# Fitting an antibody to a loop on a fungal cupin

A proline, with its rigid ring and no backbone NH, sits in a loop at the heart of this site. The target is an (S)-ureidoglycine aminohydrolase cupin domain-containing protein from Clonostachys, and the binder is an antibody Fv. Every structure and outcome here is a computer's prediction, not a laboratory measurement.

Target sequence: MPIEYKQGGFANQSAELPQVAPNVRAFMKDSLSSRSKVPLTAGYFRLEKDKKQSIVYEFDEVKCFIEGECTISDEVGTKVTVHAGDIVLFNNGTTATFQCESDSSALAFYCVQRSRM

Starting Fv: VH: DVQLQESGPSLVKPSQTLSLTCSVTGDSKTLGSLSWIRKFPGNRLEYMGYVLPFGTAKYNPSLKSRISITRDTSKNQYYLDLNSVTTEDTATYYCANISGEYWGQGTLVTVSA VL: DIVLTQSPATLSVTPGNSVSLSCRASQSVSDFLHWYQQKSHESPRLLIKFATTRLSGIPSRFSGSGSGTDFTLSINSVETEDFGMYFCQQTSTFPYTFGGGTKLEIK

This is the structural model for those sequences.
Amino acid sequence: MPIEYKQGGFANQSAELPQVAPNVRAFMKDSLSSRSKVPLTAGYFRLEKDKKQSIVYEFDEVKCFIEGECTISDEVGTKVTVHAGDIVLFNNGTTATFQCESDSSALAFYCVQRSRM
Amino acid sequence: DVQLQESGPSLVKPSQTLSLTCSVTGDSKTLGSLSWIRKFPGNRLEYMGYVLPFGTAKYNPSLKSRISITRDTSKNQYYLDLNSVTTEDTATYYCANISGEYWGQGTLVTVSA
Amino acid sequence: DIVLTQSPATLSVTPGNSVSLSCRASQSVSDFLHWYQQKSHESPRLLIKFATTRLSGIPSRFSGSGSGTDFTLSINSVETEDFGMYFCQQTSTFPYTFGGGTKLEIK
Repeated sequence: MPIEYKQGGFANQSAELPQVAPNVRAFMKDSLSSRSKVPLTAGYFRLEKDKKQSIVYEFDEVKCFIEGECTISDEVGTKVTVHAGDIVLFNNGTTATFQCESDSSALAFYCVQRSRM
Repeated sequence: DVQLQESGPSLVKPSQTLSLTCSVTGDSKTLGSLSWIRKFPGNRLEYMGYVLPFGTAKYNPSLKSRISITRDTSKNQYYLDLNSVTTEDTATYYCANISGEYWGQGTLVTVSA
Repeated sequence: DIVLTQSPATLSVTPGNSVSLSCRASQSVSDFLHWYQQKSHESPRLLIKFATTRLSGIPSRFSGSGSGTDFTLSINSVETEDFGMYFCQQTSTFPYTFGGGTKLEIK
């Protein structure tokens, strides 16, 4: 099938997304995955506000932020503040620490190099 | 809705391996990760560990050389293996999603000669 | 490991009265402190996540407060279905740990 389509990407942001790990207030769900041997998987990610939270990335992943503002740091001291429209690459093996400064959650689209979960 | 159910033996002899299965049904395709928790006689709960979607697992150091938690994505099943059990491993064993919102019903495993 | 100390160990209450259950962490767990209820022969039931967020379907008489090291679960106007064990759990630092529990029983 040349094109695969998923209607309603993040339209229902009140929907319950699975938690990423017990020590983070971060939530995500895969939406589409390519069929290649090393697939691309796309989905949406929500980060709840105002706490430092660390996520270990096991695969190369790109996020494009849609809403909210977060400070992101890595284990070697890199630190950036991202806004809507900004893109971040998480290389495999990165431990990223997130801290969102607004009263609202941050929302991102992601594409990651792994099969659908 | 997600349903979790533990299965396996209710009686295991000392020095043997305790093997349990957690079966996941319902709207479960996005569960991915899963935890094992046990409750000892006397109401003490212990977080045993969890497995991430692609097989990376994290184990309580108190169990590290004896425990294995694995996933079979094709069967929507997760497994707990606890080696070299003693009577101190007698407990009710639960599987739960990592947020703790869904728990299996629990299975009592008695370790006795 | 982070030790969670729950007090009191047993709390006797007449239905209709209000109670508070304490959970104290040996070091800061930020807001990664969760409250469970467990009745006899049942699985634990998550009541409050992240110190203060009540799960859908949990009666509004349950509320959580605190951050860091000192946390409280409050039950306004205890009902007979509320009797059982209550556990706090931290998920800030692995291994994640549970408190020893508070038994809530009828006076």

Numbering runs sequentially along each chain. Binder residues are marked heavy or light; unmarked residues in contacts belong to the target. Each mutant is compared with the parent, the best design so far.

## Heavy F54N / light T91N

Problem: Heavy F54 rests against target F59, R114 and M117. Light T91 touches P22 and hydrogen-bonds to its backbone. How does this mutant stack up against the parent?

Solution: Far behind in predicted binding, with no reliable pose. Asparagine may fit poorly against the proline, but neither edit is isolated.

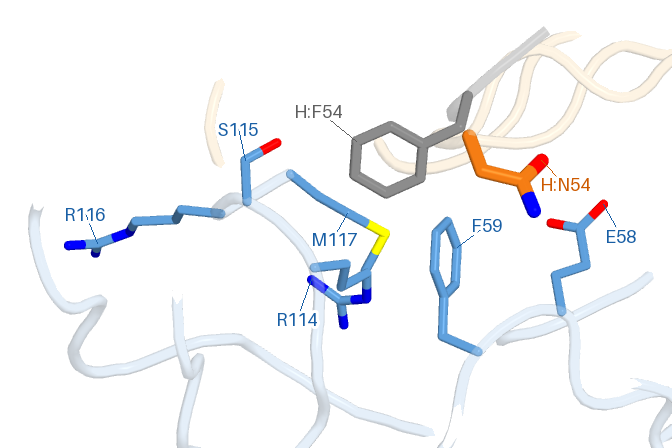
Heavy F54N near target F59, R114 and M117, with the old side chain gray, the new one orange and target residues blue. The close-ups each come from a single predicted structure, whose polar contacts are dashed; only those that persist from model to model count as bonds in the text.

## Heavy L52K / light D31Q/F32Q/Y96G

Problem: Heavy L52 grazes target V20. Light D31 forms a salt bridge with R25, light F32 covers N23, V24 and R25, and light Y96 contacts P22 and N23. Stronger binder, weaker binder, or no change?

Solution: Weaker, as predicted. Heavy K52 pairs with E58, and light Q32 and S30 hydrogen-bond to D50. These gains apparently cannot repay the lost R25 salt bridge and two aromatic rings.

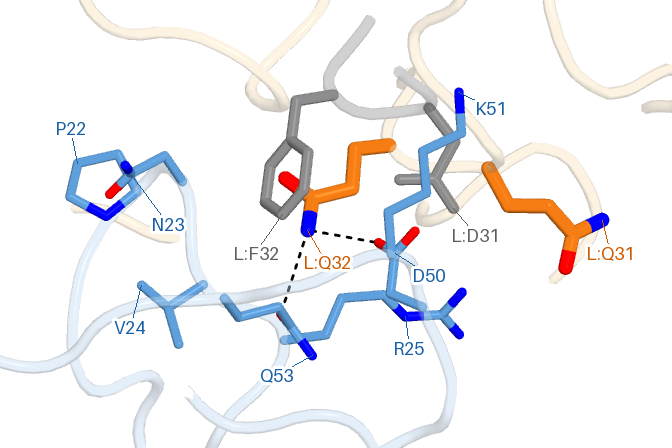
Light D31Q/F32Q near target N23, R25 and D50.

## Light F50R

Problem: Light F50 lies against target R25. How does the mutant bind compared with the parent?

Solution: Much more weakly in the prediction, which finds no convincing placement. A ring that can nestle against arginine has become a positive charge that probably repels it.

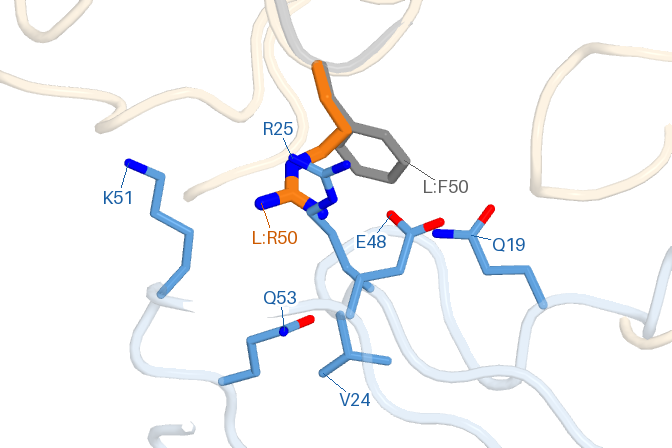
Light F50R near target R25 and E48.

## Heavy S99Q/E101Q / light S30I/Y96F

Problem: Heavy S99 touches target Q19, and heavy E101 sits near the like-charged E16. Light S30 brushes K51, and light Y96 contacts P22 and N23. Would this mutant bind less well?

Solution: Yes, far less well by prediction, and its position is uncertain. Crowding at Q19 is one possible cause among four edits.

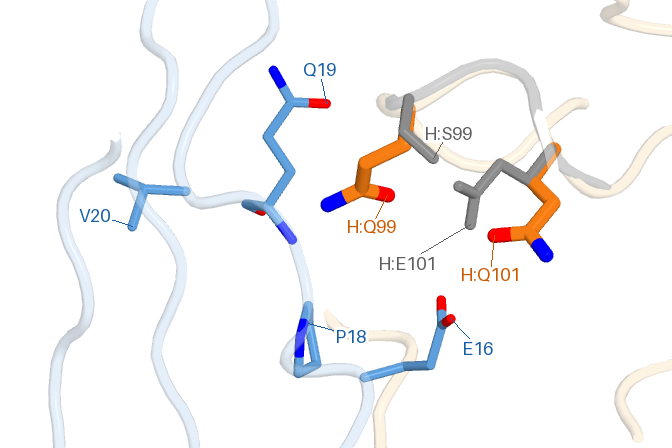
Heavy S99Q/E101Q near target E16 and Q19.

## Light V29I/F32A

Problem: Light V29 has no lasting target contact, while light F32 spans target N23 to R25. Where does this mutant stand against the parent?

Solution: Far behind in computed binding, with no dependable pose. Removing the ring is the likelier cause, since alanine cannot cover three residues.

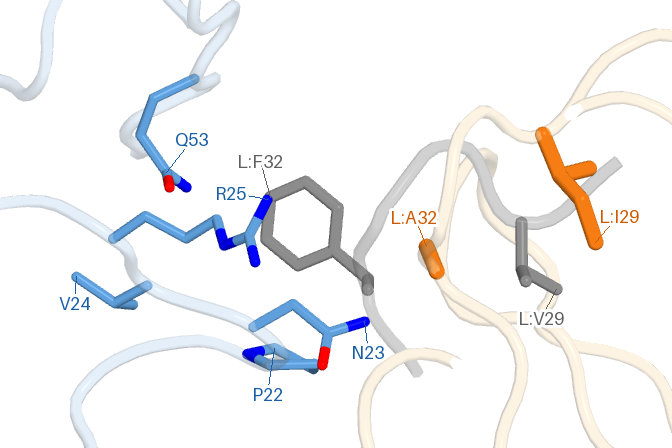
Light V29I/F32A near target N23, V24 and R25.

## Light S30L/D31N/F32L/Y96V

Problem: Light S30 skims target K51, light D31 pairs with R25, light F32 covers N23 to R25, and light Y96 meets P22 and N23. Which bin: stronger, weaker or unchanged?

Solution: Much weaker, the prediction says, and no clear complex forms. Losing a charge and two rings together probably strips too much from this loop.

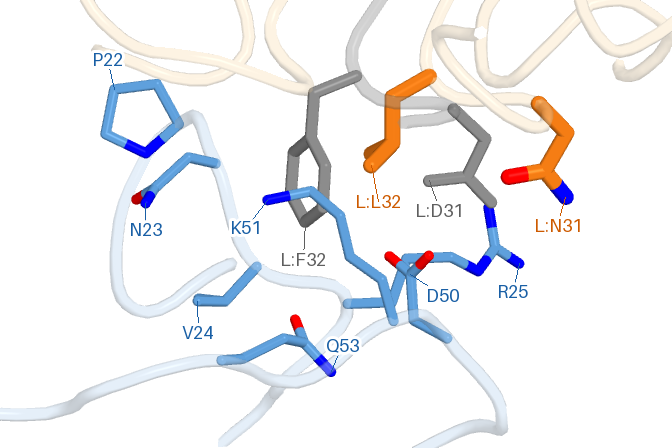
Light D31N/F32L near target N23, R25 and D50.

## Heavy S99N

Problem: Heavy S99, in CDR-H3, sits against target Q19. How does the mutant's binding compare?

Solution: It is predicted to be far weaker, with no trustworthy pose. Glutamine here also belonged to a much weaker mutant, so there may be room only for a small side chain.

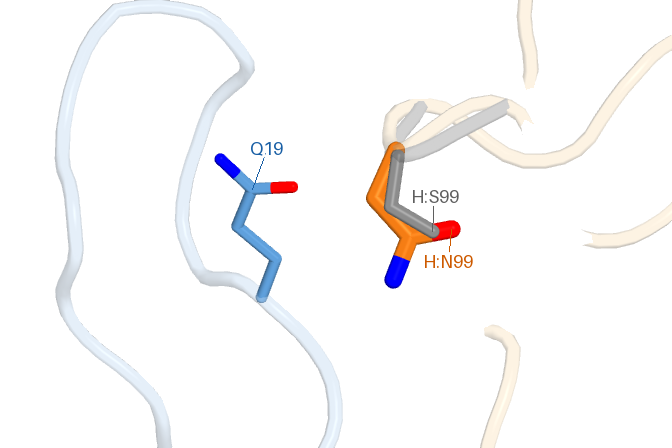
Heavy S99N beside target Q19.

## Light Y96L

Problem: Light Y96, in CDR-L3, leans on target P22 and N23. Would the mutant bind less well than the parent?

Solution: No, it is predicted to bind better, and it becomes the parent. Light L96 keeps only the P22 contact, while light F50 gains F27. Leucine may fit the nonpolar proline ring more comfortably than bulky tyrosine does.

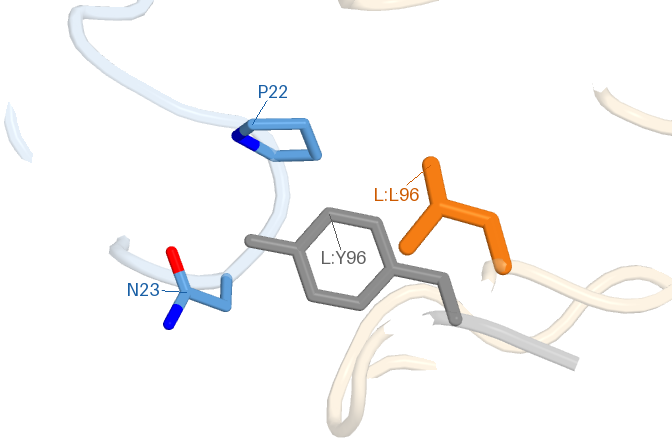
Light Y96L beside target P22 and N23.

## Heavy P53M / light F32Y

Problem: Heavy P53 touches target M117. Light F32 now contacts N23, V24, R25, D50 and K51. How does this mutant stack up?

Solution: Ahead in predicted binding, so both edits carry forward. The pose shifts, and heavy M53 reaches V20, M28 and M117. Light Y32 hydrogen-bonds to D50 and the backbone of N23 and R25. Heavy L52 gains A21 and heavy K29 gains E16, while light F50 loses F27. Wider nonpolar packing and the new hydroxyl could both contribute.

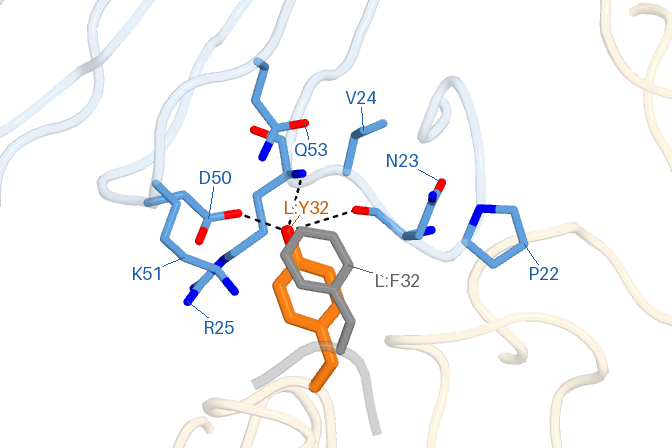
Light F32Y near target N23, R25 and D50.

## Heavy S28T / light F50S

Problem: Heavy S28 only just reaches target K29, and light F50 lies against R25. Stronger, weaker, or no change?

Solution: Much weaker in the model. Heavy T28 makes no stable contact. Light S50 hydrogen-bonds to R25, but light Y32 loses V24. One hydrogen bond seems a poor substitute for the ring, although the edits are not separated.

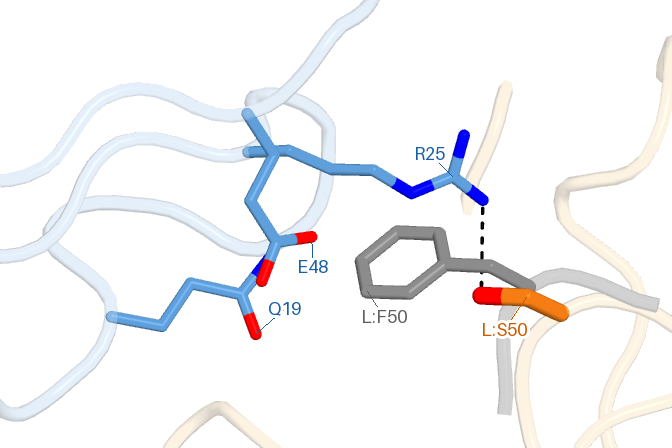
Light F50S near target Q19, R25 and E48.

## Heavy L31R/F54L/I98V / light L96D

Problem: Heavy L31 touches target M117, and heavy F54 touches R114 and M117. Heavy I98 meets A21 and P22, and light L96 meets P22. How does this mutant bind relative to the parent?

Solution: Far more weakly by prediction, without a settled pose. Putting charges against methionine and proline is plausibly costly, and valine offers less packing surface than isoleucine.

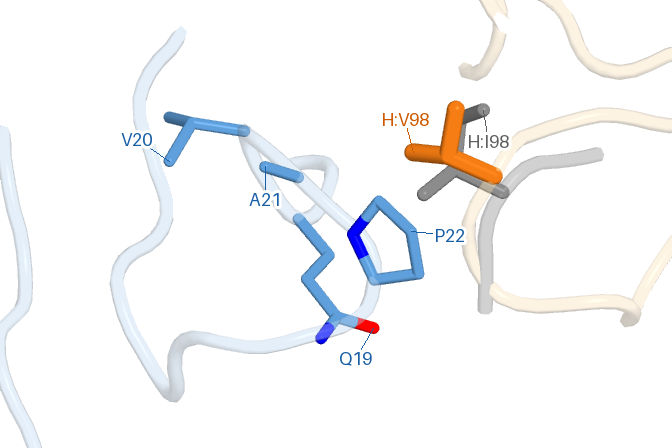
Heavy I98V near target A21 and P22.

## Heavy E101Q

Problem: Heavy E101 has no persistent target contact in the current parent. Would the mutant bind less well?

Solution: Yes, less well, as modelled. Heavy Q101 makes no steady contact either. Heavy K29 loses its packing on E16, heavy F54 trades R114 for M28, and heavy I98 gains Q19. The contacts offer no clear explanation.

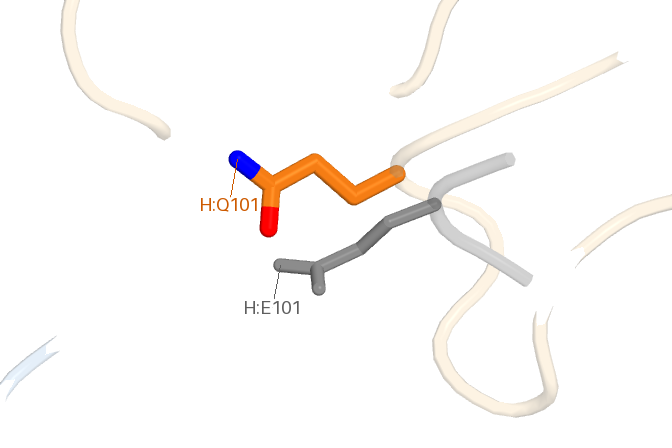
Heavy E101Q, with no target residue close enough to be drawn.

## Heavy L52F/I98Q / light F50Y/T91I

Problem: Heavy L52 contacts target A21, and heavy I98 contacts A21 and P22. Light F50 rests on R25, and light T91 hydrogen-bonds to the P22 backbone. Where does this mutant stand?

Solution: Far behind in predicted binding, with no credible placement. Isoleucine cannot supply threonine's hydroxyl, and glutamine puts a polar group against nonpolar residues. Either could matter, as could the other edits.

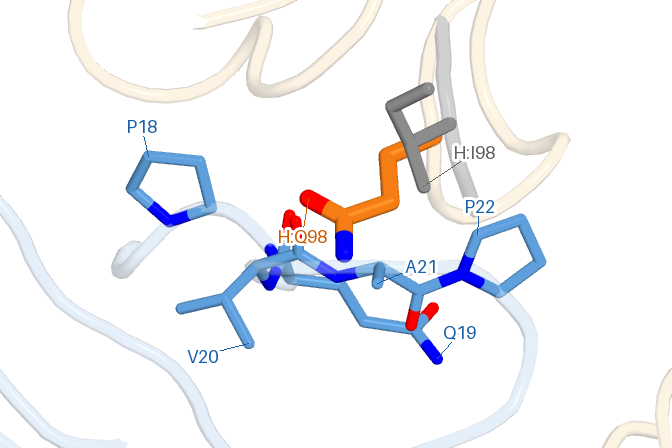
Heavy I98Q near target Q19, A21 and P22.

## Light Y32A

Problem: Light Y32 covers target N23, V24, R25 and D50, hydrogen-bonding to all but V24. Which bin: stronger, weaker or unchanged?

Solution: Much weaker by prediction, with no reliable pose. This lone edit removes both ring and hydroxyl, suggesting that the side chain anchors the light chain to the loop.

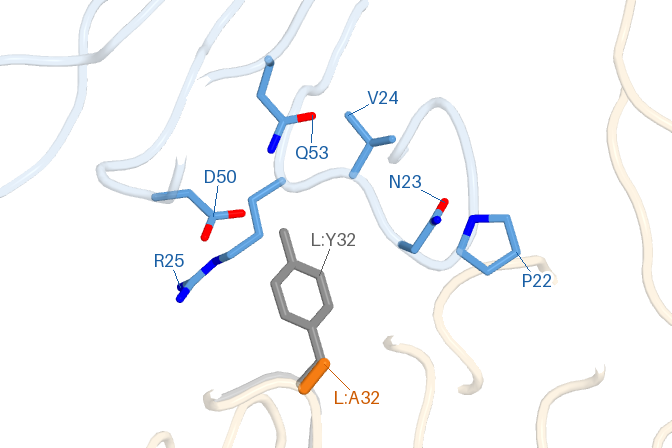
Light Y32A near target N23, V24, R25 and D50.

## Heavy K29E/L31I/F54N/E101Q

Problem: Heavy K29 forms a salt bridge with target E16. Heavy L31 touches M117, heavy F54 touches R114 and M117, and heavy E101 has no steady contact. How does this mutant bind compared with the parent?

Solution: More tightly, as predicted, and all four edits are kept. Heavy E29 bridges to both K6 and R116, while heavy I31 and N54 merely graze P18 and M117, respectively. Heavy S33 gains a hydrogen bond to the V20 backbone, heavy I98 gains Q19, and heavy M53 loses M28.

The charge reversal is a plausible cause, though it is not isolated. Heavy E101Q alone was unfavorable, so a kept edit need not be a helpful one.

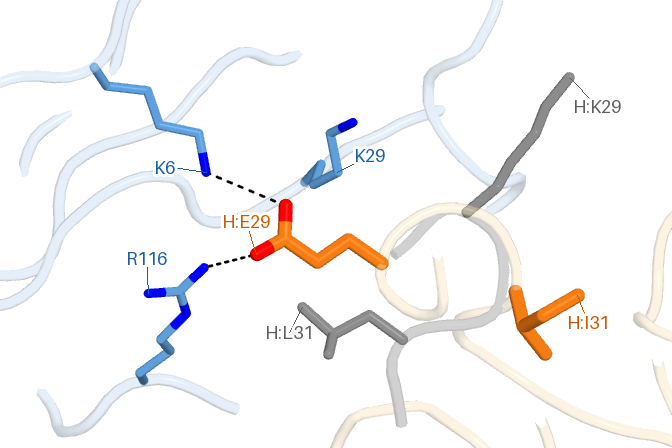
Heavy K29E/L31I near target K6, K29 and R116.

## What this target wants

The best design carries heavy K29E/L31I/P53M/F54N/E101Q and light F32Y/Y96L. It is predicted to bind far better than the start, with a confidently modelled interface.

Final Fv: VH: DVQLQESGPSLVKPSQTLSLTCSVTGDSETIGSLSWIRKFPGNRLEYMGYVLMNGTAKYNPSLKSRISITRDTSKNQYYLDLNSVTTEDTATYYCANISGQYWGQGTLVTVSA VL: DIVLTQSPATLSVTPGNSVSLSCRASQSVSDYLHWYQQKSHESPRLLIKFATTRLSGIPSRFSGSGSGTDFTLSINSVETEDFGMYFCQQTSTFPLTFGGGTKLEIK

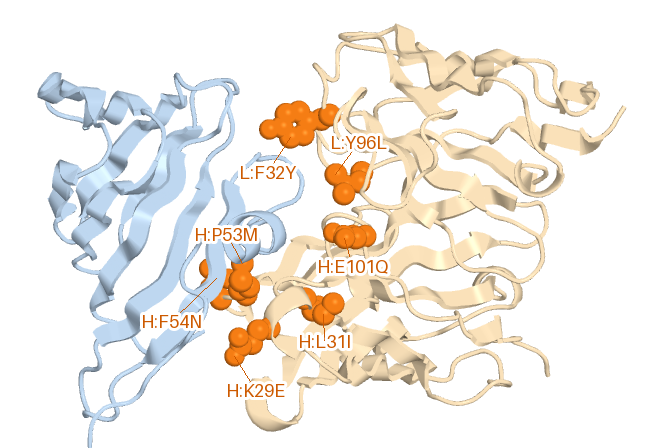
The final complex, with the target pale blue, the binder pale orange and side chains that differ from the start as orange spheres.

The predictions favor a largely nonpolar cradle around target A21 and P22, built from heavy Y50, L52 and I98 and light L96, with light T91 hydrogen-bonding to the backbone. Around target R25 they favor rings at light 32 and 50, tyrosine and phenylalanine in the best design, beside an acidic light D31.

With less certainty, they favor a long nonpolar side chain at heavy 53, reaching target V20 and M117, and an acid at heavy 29, facing K6 and R116. The ring at heavy 54 appears dispensable in that setting.

They argue against a positive charge facing target R25, small replacements for light Y32 or F50 and enlargement of heavy S99, and they give no support to charged side chains against target P22.